Scientist: An exposed tryptophan sits beside the active-site cysteines of our target, a bacterial thioredoxin. Its sequence is: MSAAKDVTDATFQAEVLENSKPTIVDFWAEWCGPCRQLGPVLDALAAEHAEQVDVVKVNVDDNPAIASQYGITSIPAVYLFANGEVAKTSIGAKPKSALEKEFAEYLTPSA

The starting binder is a nanobody: EVQVVESGGGLVQPGGSLRLSCAASGFTSSHILLAMAWYRQAPGNQHERVAIITRDGSTDYRDSVKGRFTISRDNAKNTGYLQMNSLKSEDTAVYYCATYWSHIYNPNVYDGYWGQGTQVTVSS

Computed backbone of the complex, before any changes:
């Protein structure tokens, strides 16, 4: 079970697009086994990089408008938003180290 | 690749019924259909989920359609249905079937395939 904040069609603008920190969004569904496997991985990533990024989740069954807007056709889908825009994407359950490589640009403190 | 085709839409008077069908093709024996859902979109509105049925037969419905719509699936044919009774003008929309699949050779991701939609119009 992921500890990430649930974000909805109604709250996505404020929580993700208007967030001053880069925000990782986990697109998932209850019936999705690999999505449930990825939750703890993202919780660990969030804890280690809390000063650099926020991590939230969006249930695609409950929030079809946001899922449709971003073309979410495969889950789990992990999108990193920066300055109101999609900056990185990752599809499928992956180990923490793989996600850290993909998102490294946003997980490293700036000078 | 998996293709999804909806059928059964049309023009109907308030209080009438329609049965939508959702047929999947292009799958292989390594594909497992995990869930089927019906979404709808009226002009000027965002997509909304109408109903979902999972592989174990569990269902969930949007509150506005509970008691009027019934989702079902035929696992042998990878086909789903939406029985729509007591239709109202606010049910007018394009109805889309979404199907979600696992694949035995790539178990870390589930893929969704949507059809092109079928128009349902409820008008007197």
């Amino acid at each position: 079970m992921s500890a990430a904040k649930d974000v909805t069609d109604a709250t996505f603008q404020a929580e993700v697009l208007e967030n001053s920190k880069p925000t990782i969004v986990d697109f998932w569904a209850e019936w999705c086994g690999p999505c449930r496997q990825l939750g703890p991985v993202l919780d660990a990533l969030a804890a280690e990089h809390a000063e650099q990024v926020d991590v939230v989740k969006v249930n695609v069954d409950d929030n079809p408008a946001i899922a449709s807007q971003y073309g979410i056709t495969s889950i789990p889908a992990v999108y990193l938003f920066a300055n109101g825009e999609v900056a990185k994407t990752s599809i499928g359950a992956k180990p923490k180290s793989a996600l850290e490589k993909e998102f490294a640009e946003y997980l490293t403190p700036s000078a | 690749e998996v293709q999804v085709v909806e059928s059964g839409g049309g023009l109907v008077q308030p209080g009438g019924s329609l049965r939508l069908s959702c047929a999947a093709s292009g799958f292989t024996s390594s594909h497992i259909l995990l869930a089927m859902a019906w979404y709808r979109q009226a002009p000027g509105n965002q997509h909304e989920r109408v109903a979902i049925i999972t592989r174990d037969g569990s269902t969930d419905y949007r509150d506005s359609v509970k008691g009027r719509f019934t989702i079902s699936r035929d696992n042998a044919k990878n086909t789903g249905y939406l029985q729509m009774n007591s239709l109202k003008s606010e049910d007018t929309a394009v109805y889309y079937c979404a199907t979600y699949w696992s694949h035995i050779y790539n178990p870390n991701v589930y893929d969704g395939y949507w059809g092109q939609g079928t128009q349902v119009t409820v008008s007197s």

Where do they meet?

Colleague: Every structure and outcome here is a computed prediction, not a measurement. Numbering runs sequentially along each chain, with no antibody scheme. Binder Ile52, Tyr100 and Tyr110 gather around that tryptophan, target Trp31. The binder's CDR3 loop forms backbone hydrogen bonds with target Thr73, Ile75 and Ala93, while its framework Arg49 makes a salt bridge with target Asp61.

Scientist: Call the best binder so far the baseline. Is Tyr100→Met + Val109→Gln + Gly112→Asn, all in its CDR3, a predicted improvement?

Colleague: No, a step backward. Tyr100 lies against target Trp31, and Val109 against target Ser74, Ile91 and Gly92. The mutant has no reliable pose, so its contacts are unknown.

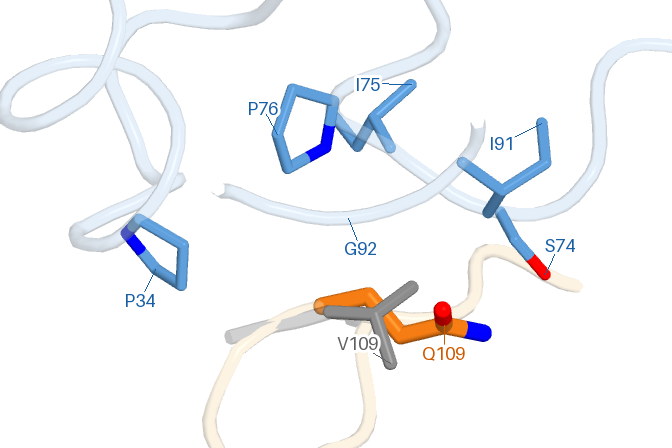
Val109→Gln near target Ser74, Ile91 and Gly92, with the old side chain gray, the new orange and the target blue. These views use one predicted model apiece and draw its polar contacts as dashes; the text follows the consensus of the predictions, so the two can differ.

Scientist: Any predicted binding penalty from Gly112→Ala?

Colleague: Yes, a penalty. The backbone bond to target Thr73 survives, but framework Tyr39 loses target Pro64. Perhaps the added methyl shifts how the binder sits.

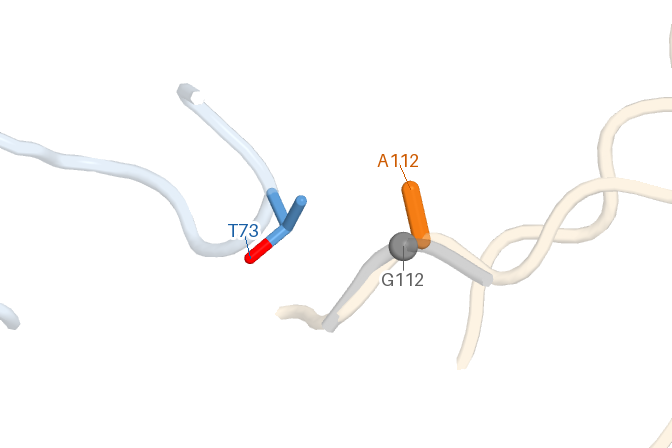
Gly112→Ala beside target Thr73.

Scientist: Claim: Tyr100→Asp + Gly112→Pro binds better. Agree or disagree?

Colleague: Disagree; it is predicted to bind far worse, with no dependable pose. Aspartate replaces a ring with a charge, and proline lacks a backbone hydrogen to donate. Either could hurt.

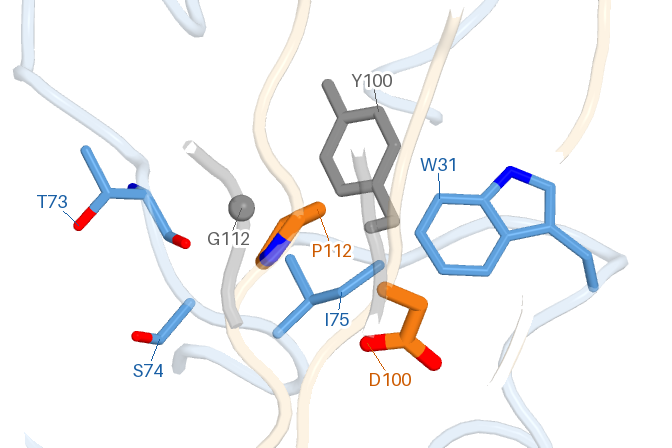
Tyr100→Asp + Gly112→Pro near target Trp31 and Thr73.

Scientist: Is Ala35→Val + Asn108→Ser + Gly112→Ser expected to improve things?

Colleague: Yes, an improvement, and the new baseline. In CDR1, Val35 reaches target Trp31, where alanine makes no steady contact. Ser108 keeps the backbone bond to target Ala93. Ser112 keeps the one to target Thr73 and also bonds that backbone through its hydroxyl. This mutant cannot separate their contributions.

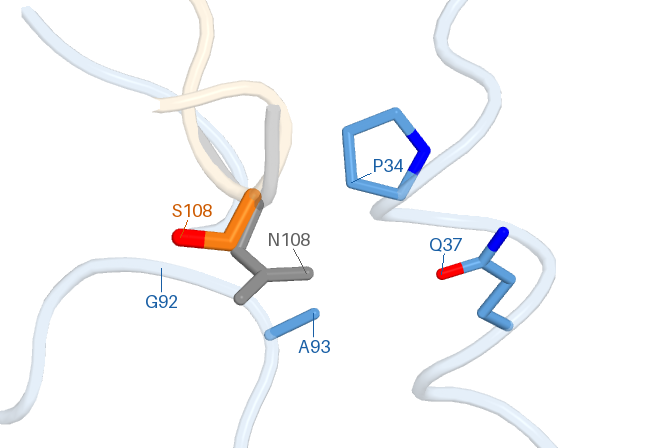
Asn108→Ser near target Gly92 and Ala93.

Scientist: Does Tyr100→Asn carry a computed penalty?

Colleague: Yes, a large one, and the pose becomes uncertain. A small polar amide probably cannot replace the ring's broad contact with target Trp31.

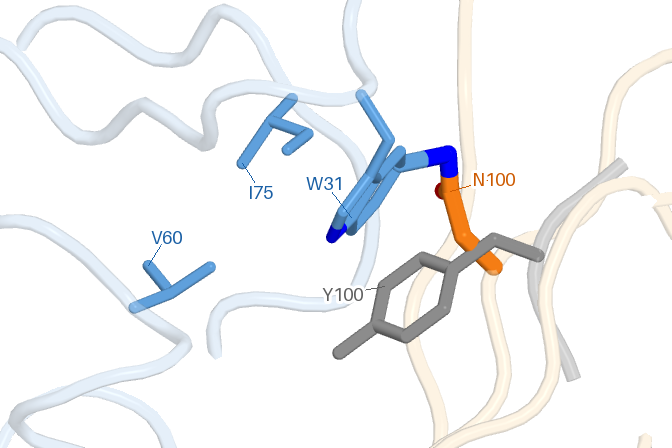
Tyr100→Asn near target Trp31, Val60 and Ile75.

Scientist: Suppose I say Val35→Ala + Ser112→Ala binds better.

Colleague: I disagree; predicted binding is far worse. No trustworthy pose emerges, but the edits remove both the branch touching target Trp31 and the hydroxyl bonding target Thr73, suggesting at least one matters.

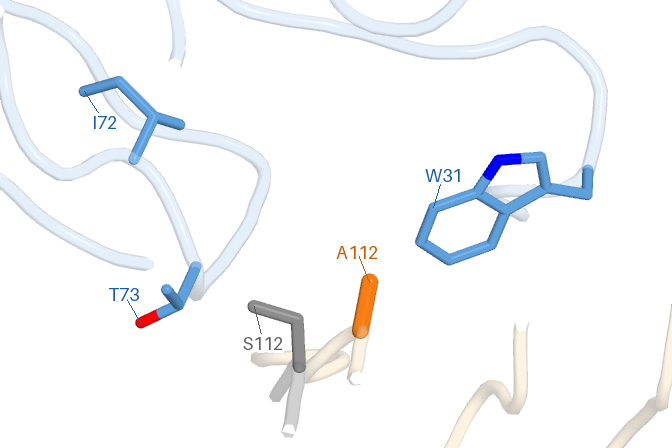
Ser112→Ala near target Ile72 and Thr73.

Scientist: Is Val35→Trp + Tyr110→Phe a modelled improvement?

Colleague: No, a big step backward, without a settled pose. Tryptophan may crowd valine's spot. Tyr110 covers target Trp31, Cys32 and Pro34, and phenylalanine keeps its ring but drops its hydroxyl, at unknown cost.

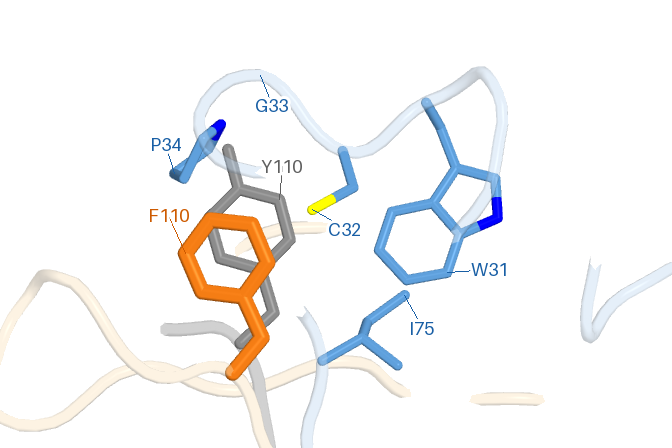
Tyr110→Phe near target Trp31, Cys32 and Pro34.

Scientist: Any expected penalty from Tyr100→Thr + Ser108→Trp + Tyr110→Phe?

Colleague: Yes, a heavy one, and the binder cannot be placed reliably. Losing the ring at 100 echoes the asparagine mutant, though new bulk near target Ala93 or the missing Tyr110 hydroxyl could contribute.

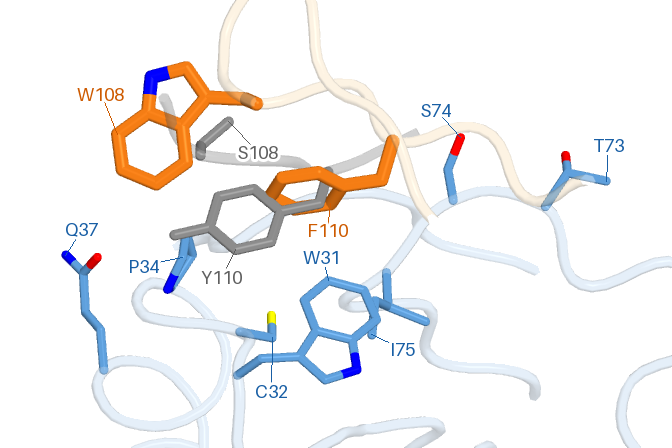
Ser108→Trp + Tyr110→Phe near target Trp31, Pro34 and Gln37.

Scientist: Do the predictions put Tyr100→Trp + His103→Thr ahead of the baseline?

Colleague: Yes, ahead, so both edits carry forward. Tyrosine touches only target Trp31, whereas Trp100 also reaches target Val60, Thr73, Ser74 and Ile75. The larger ring plausibly fills that space better. Neither residue at CDR3 position 103 makes steady contact, but an indirect effect remains possible.

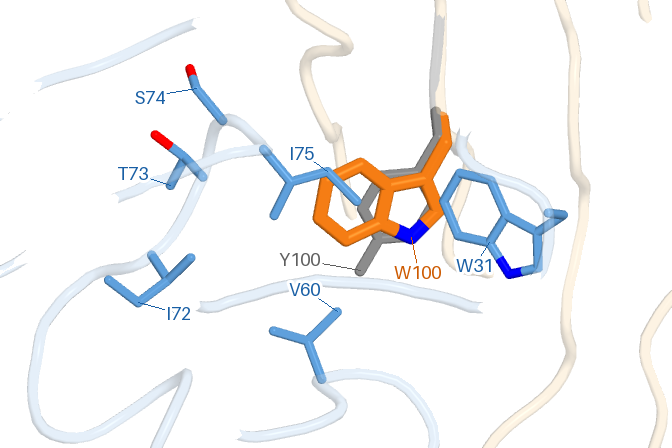
Tyr100→Trp among target Trp31, Val60, Thr73, Ser74 and Ile75.

Scientist: Is there a predicted cost to Met36→Leu + Trp100→Tyr + Asp111→His?

Colleague: Yes, a cost. Position 36, in CDR1, stays off the interface, and His111 keeps aspartate's hydrogen bond to target Ser74. Tyr100 retreats to target Trp31 alone, the likeliest explanation.

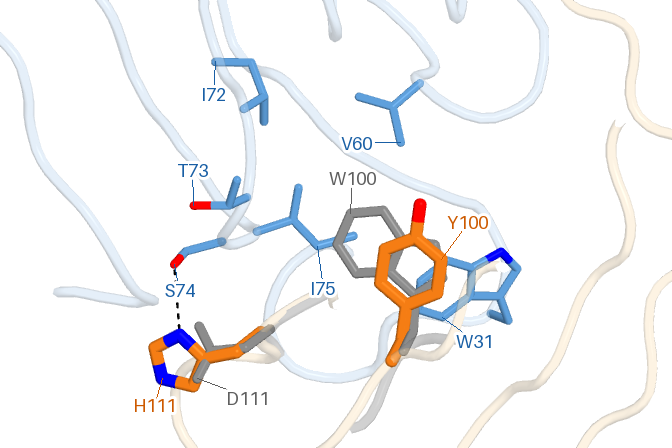
Trp100→Tyr + Asp111→His near target Trp31 and Ser74.

Scientist: Claim: Val35→Tyr makes a better binder. Agree?

Colleague: Disagree; modelled binding is worse. Tyrosine still touches target Trp31 and adds a hydrogen bond to target Asp61, so the contacts don't explain it. Its bulk may fit poorly.

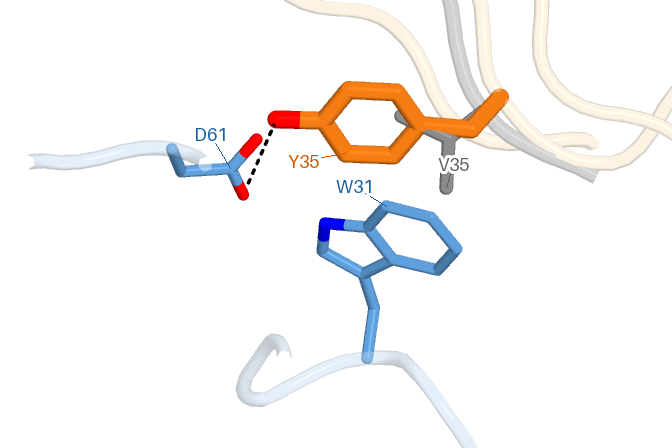
Val35→Tyr beside target Trp31 and Asp61.

Scientist: Is Leu34→Ile, in CDR1, a computed improvement?

Colleague: Yes, and it becomes the baseline. Leucine has no steady contact, and isoleucine only grazes target Trp31. That explains little; branching nearer the backbone might help shape the loop.

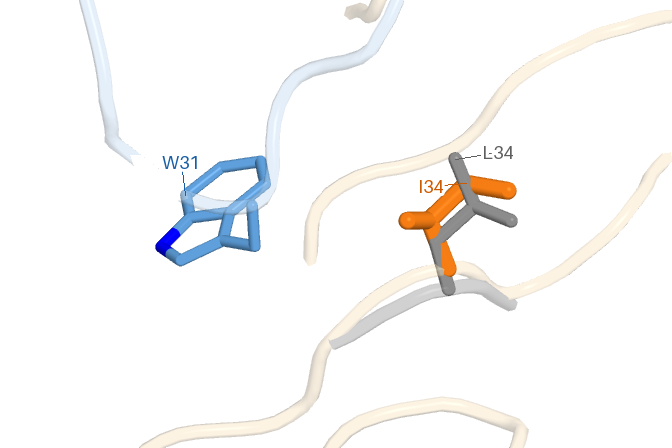
Leu34→Ile near target Trp31.

Scientist: Any predicted penalty from Ser108→Asn?

Colleague: None, and no bonus either, so serine stays. Both rest against target Ala93 and bond it backbone to backbone. This suggests the earlier gain that includes Ser108 owes more to Val35, Ser112 or both.

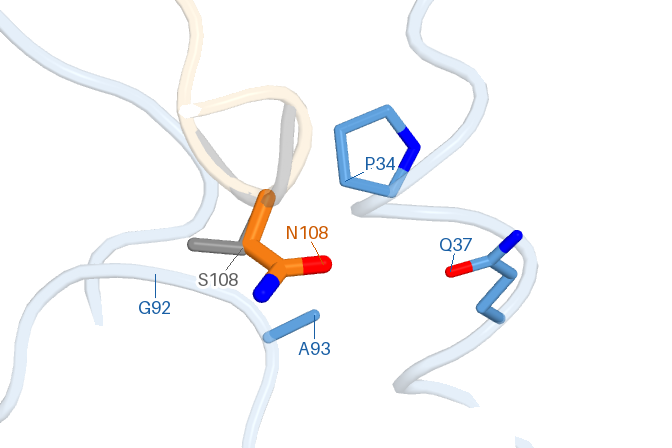
Ser108→Asn near target Gly92 and Ala93.

Scientist: Would you agree that Thr54→Leu + Val109→Trp + Ser112→Asp binds better?

Colleague: No, it is expected to bind far worse. In CDR2, Leu54 meets target Trp31 more fully than threonine does. But Trp109 trades target Ser74 for Ile91, Asp112 loses serine's side-chain bond to target Thr73, and binder Trp100 leaves target Thr73 and Ser74. CDR3 may be displaced.

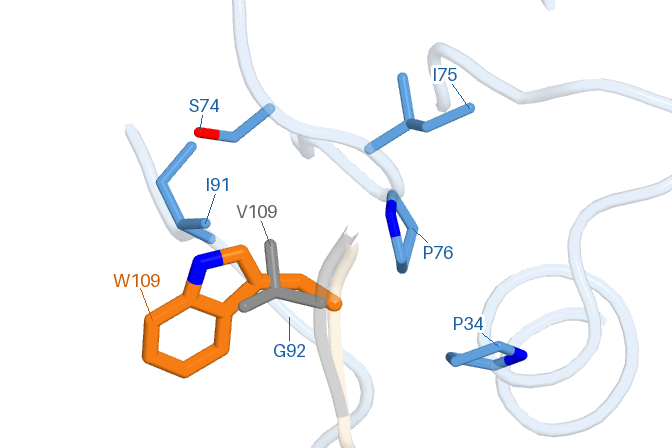
Val109→Trp near target Ser74, Ile91 and Gly92.

Scientist: Does Val35→Ile + Trp100→Glu improve the prediction?

Colleague: No, it falls far behind, with no credible pose. Glutamate probably suits the largely nonpolar surface of target Trp31 and Ile75 poorly, though isoleucine's share is unknown.

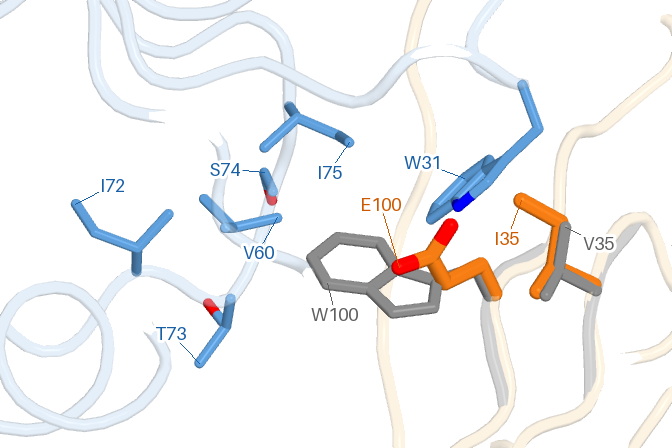
Val35→Ile + Trp100→Glu, laid onto the earlier pose, near target Trp31 and Ile75.

Scientist: Any modelled penalty from Tyr110→Arg + Asp111→Leu?

Colleague: Yes, a severe one. Arginine keeps tyrosine's partners and its backbone bond to target Ile75, but leucine touches target Ser74 without aspartate's hydrogen bond. Among other shifts, binder Ile52 loses target Trp31. Either edit could be responsible.

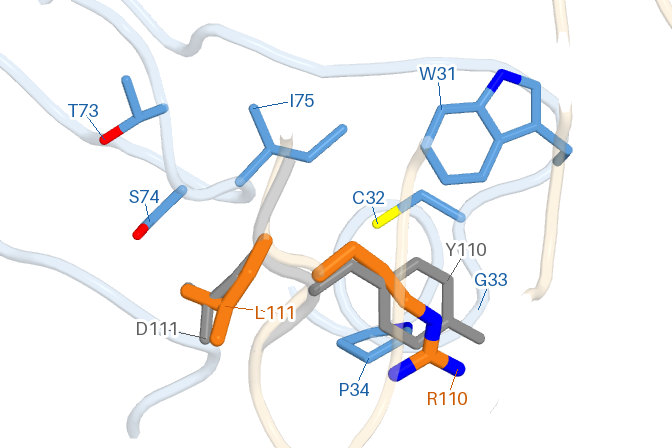
Tyr110→Arg + Asp111→Leu near target Trp31, Pro34 and Ser74.

Scientist: Claim: Trp100→Leu beats the baseline. Agree or disagree?

Colleague: Disagree; predicted binding is far worse. Of tryptophan's partners, leucine keeps only target Ile75, and binder Tyr110 also loses target Trp31. Being hydrophobic is apparently insufficient without a broad ring.

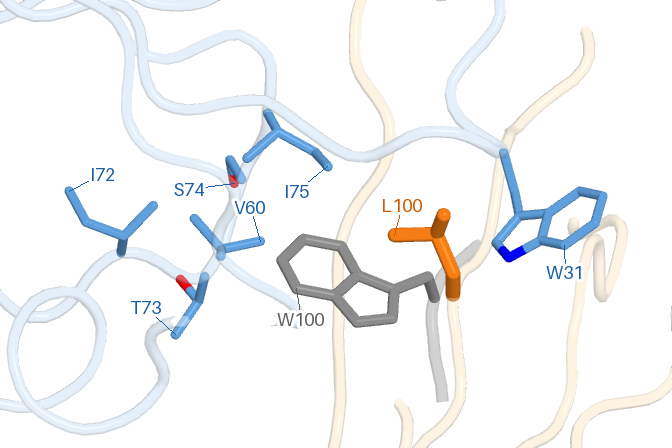
Trp100→Leu near target Trp31 and Ile75.

Scientist: Is Tyr110→Arg + Asp111→Phe an expected improvement?

Colleague: No, a step backward. Arginine again preserves tyrosine's contacts, while phenylalanine merely brushes target Thr73 and Ser74. The hydrogen bond to target Ser74 and binder Ile52's contact with target Trp31 vanish again, so either loss may matter.

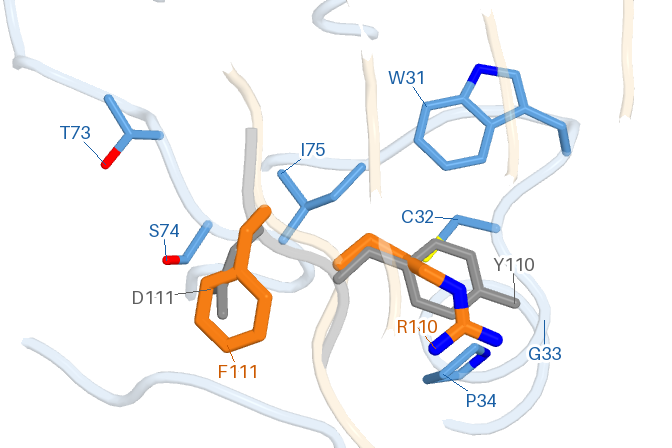
Tyr110→Arg + Asp111→Phe near target Trp31, Thr73 and Ser74.

Scientist: Any computed penalty from Val35→Phe + Val109→Trp?

Colleague: Yes, a large one. Phe35 still meets target Trp31, and Trp109 again exchanges target Ser74 for Ile91. One or both rings may be too big for valine's place.

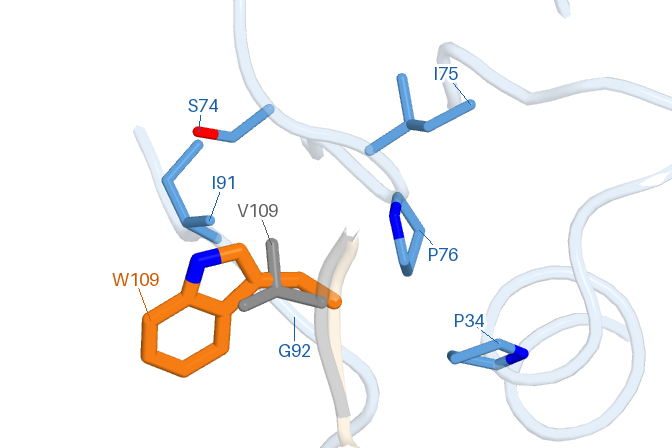
Val109→Trp beside target Ser74, Ile91 and Gly92.

Scientist: Which design comes out best overall?

Colleague: The one carrying Leu34→Ile + Ala35→Val + Tyr100→Trp + His103→Thr + Asn108→Ser + Gly112→Ser. It is predicted to bind far better than the start, with a confidently modelled interface: EVQVVESGGGLVQPGGSLRLSCAASGFTSSHILIVMAWYRQAPGNQHERVAIITRDGSTDYRDSVKGRFTISRDNAKNTGYLQMNSLKSEDTAVYYCATWWSTIYNPSVYDSYWGQGTQVTVSS

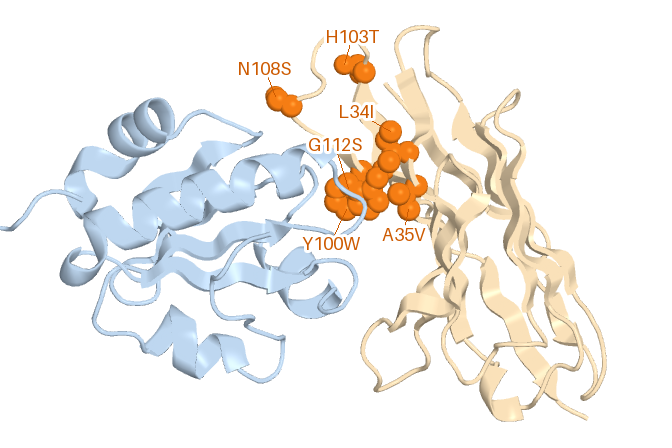
The final complex, target pale blue and binder pale orange, with side chains that differ from the start as orange spheres.

Scientist: So what does this target want from a binder?

Colleague: The predictions favor surrounding target Trp31 with binder Val35, Ile52, Tyr110 and a broad aromatic at 100, preferably tryptophan, with isoleucine nearby at 34. They favor a CDR3 whose backbone at 108, 110 and 112 bonds target Ala93, Ile75 and Thr73. Serine or asparagine serves at 108. The best design also has Asp111 bonding target Ser74, a small hydroxyl at 112, and framework Arg49 paired with target Asp61.

They disfavor nonaromatic residues at binder position 100, tyrosine at 35 and alanine at 112. On the weaker evidence of combined edits, they also disfavor other rings at 35, tryptophan at 109, and arginine at 110 alongside a hydrophobic residue at 111.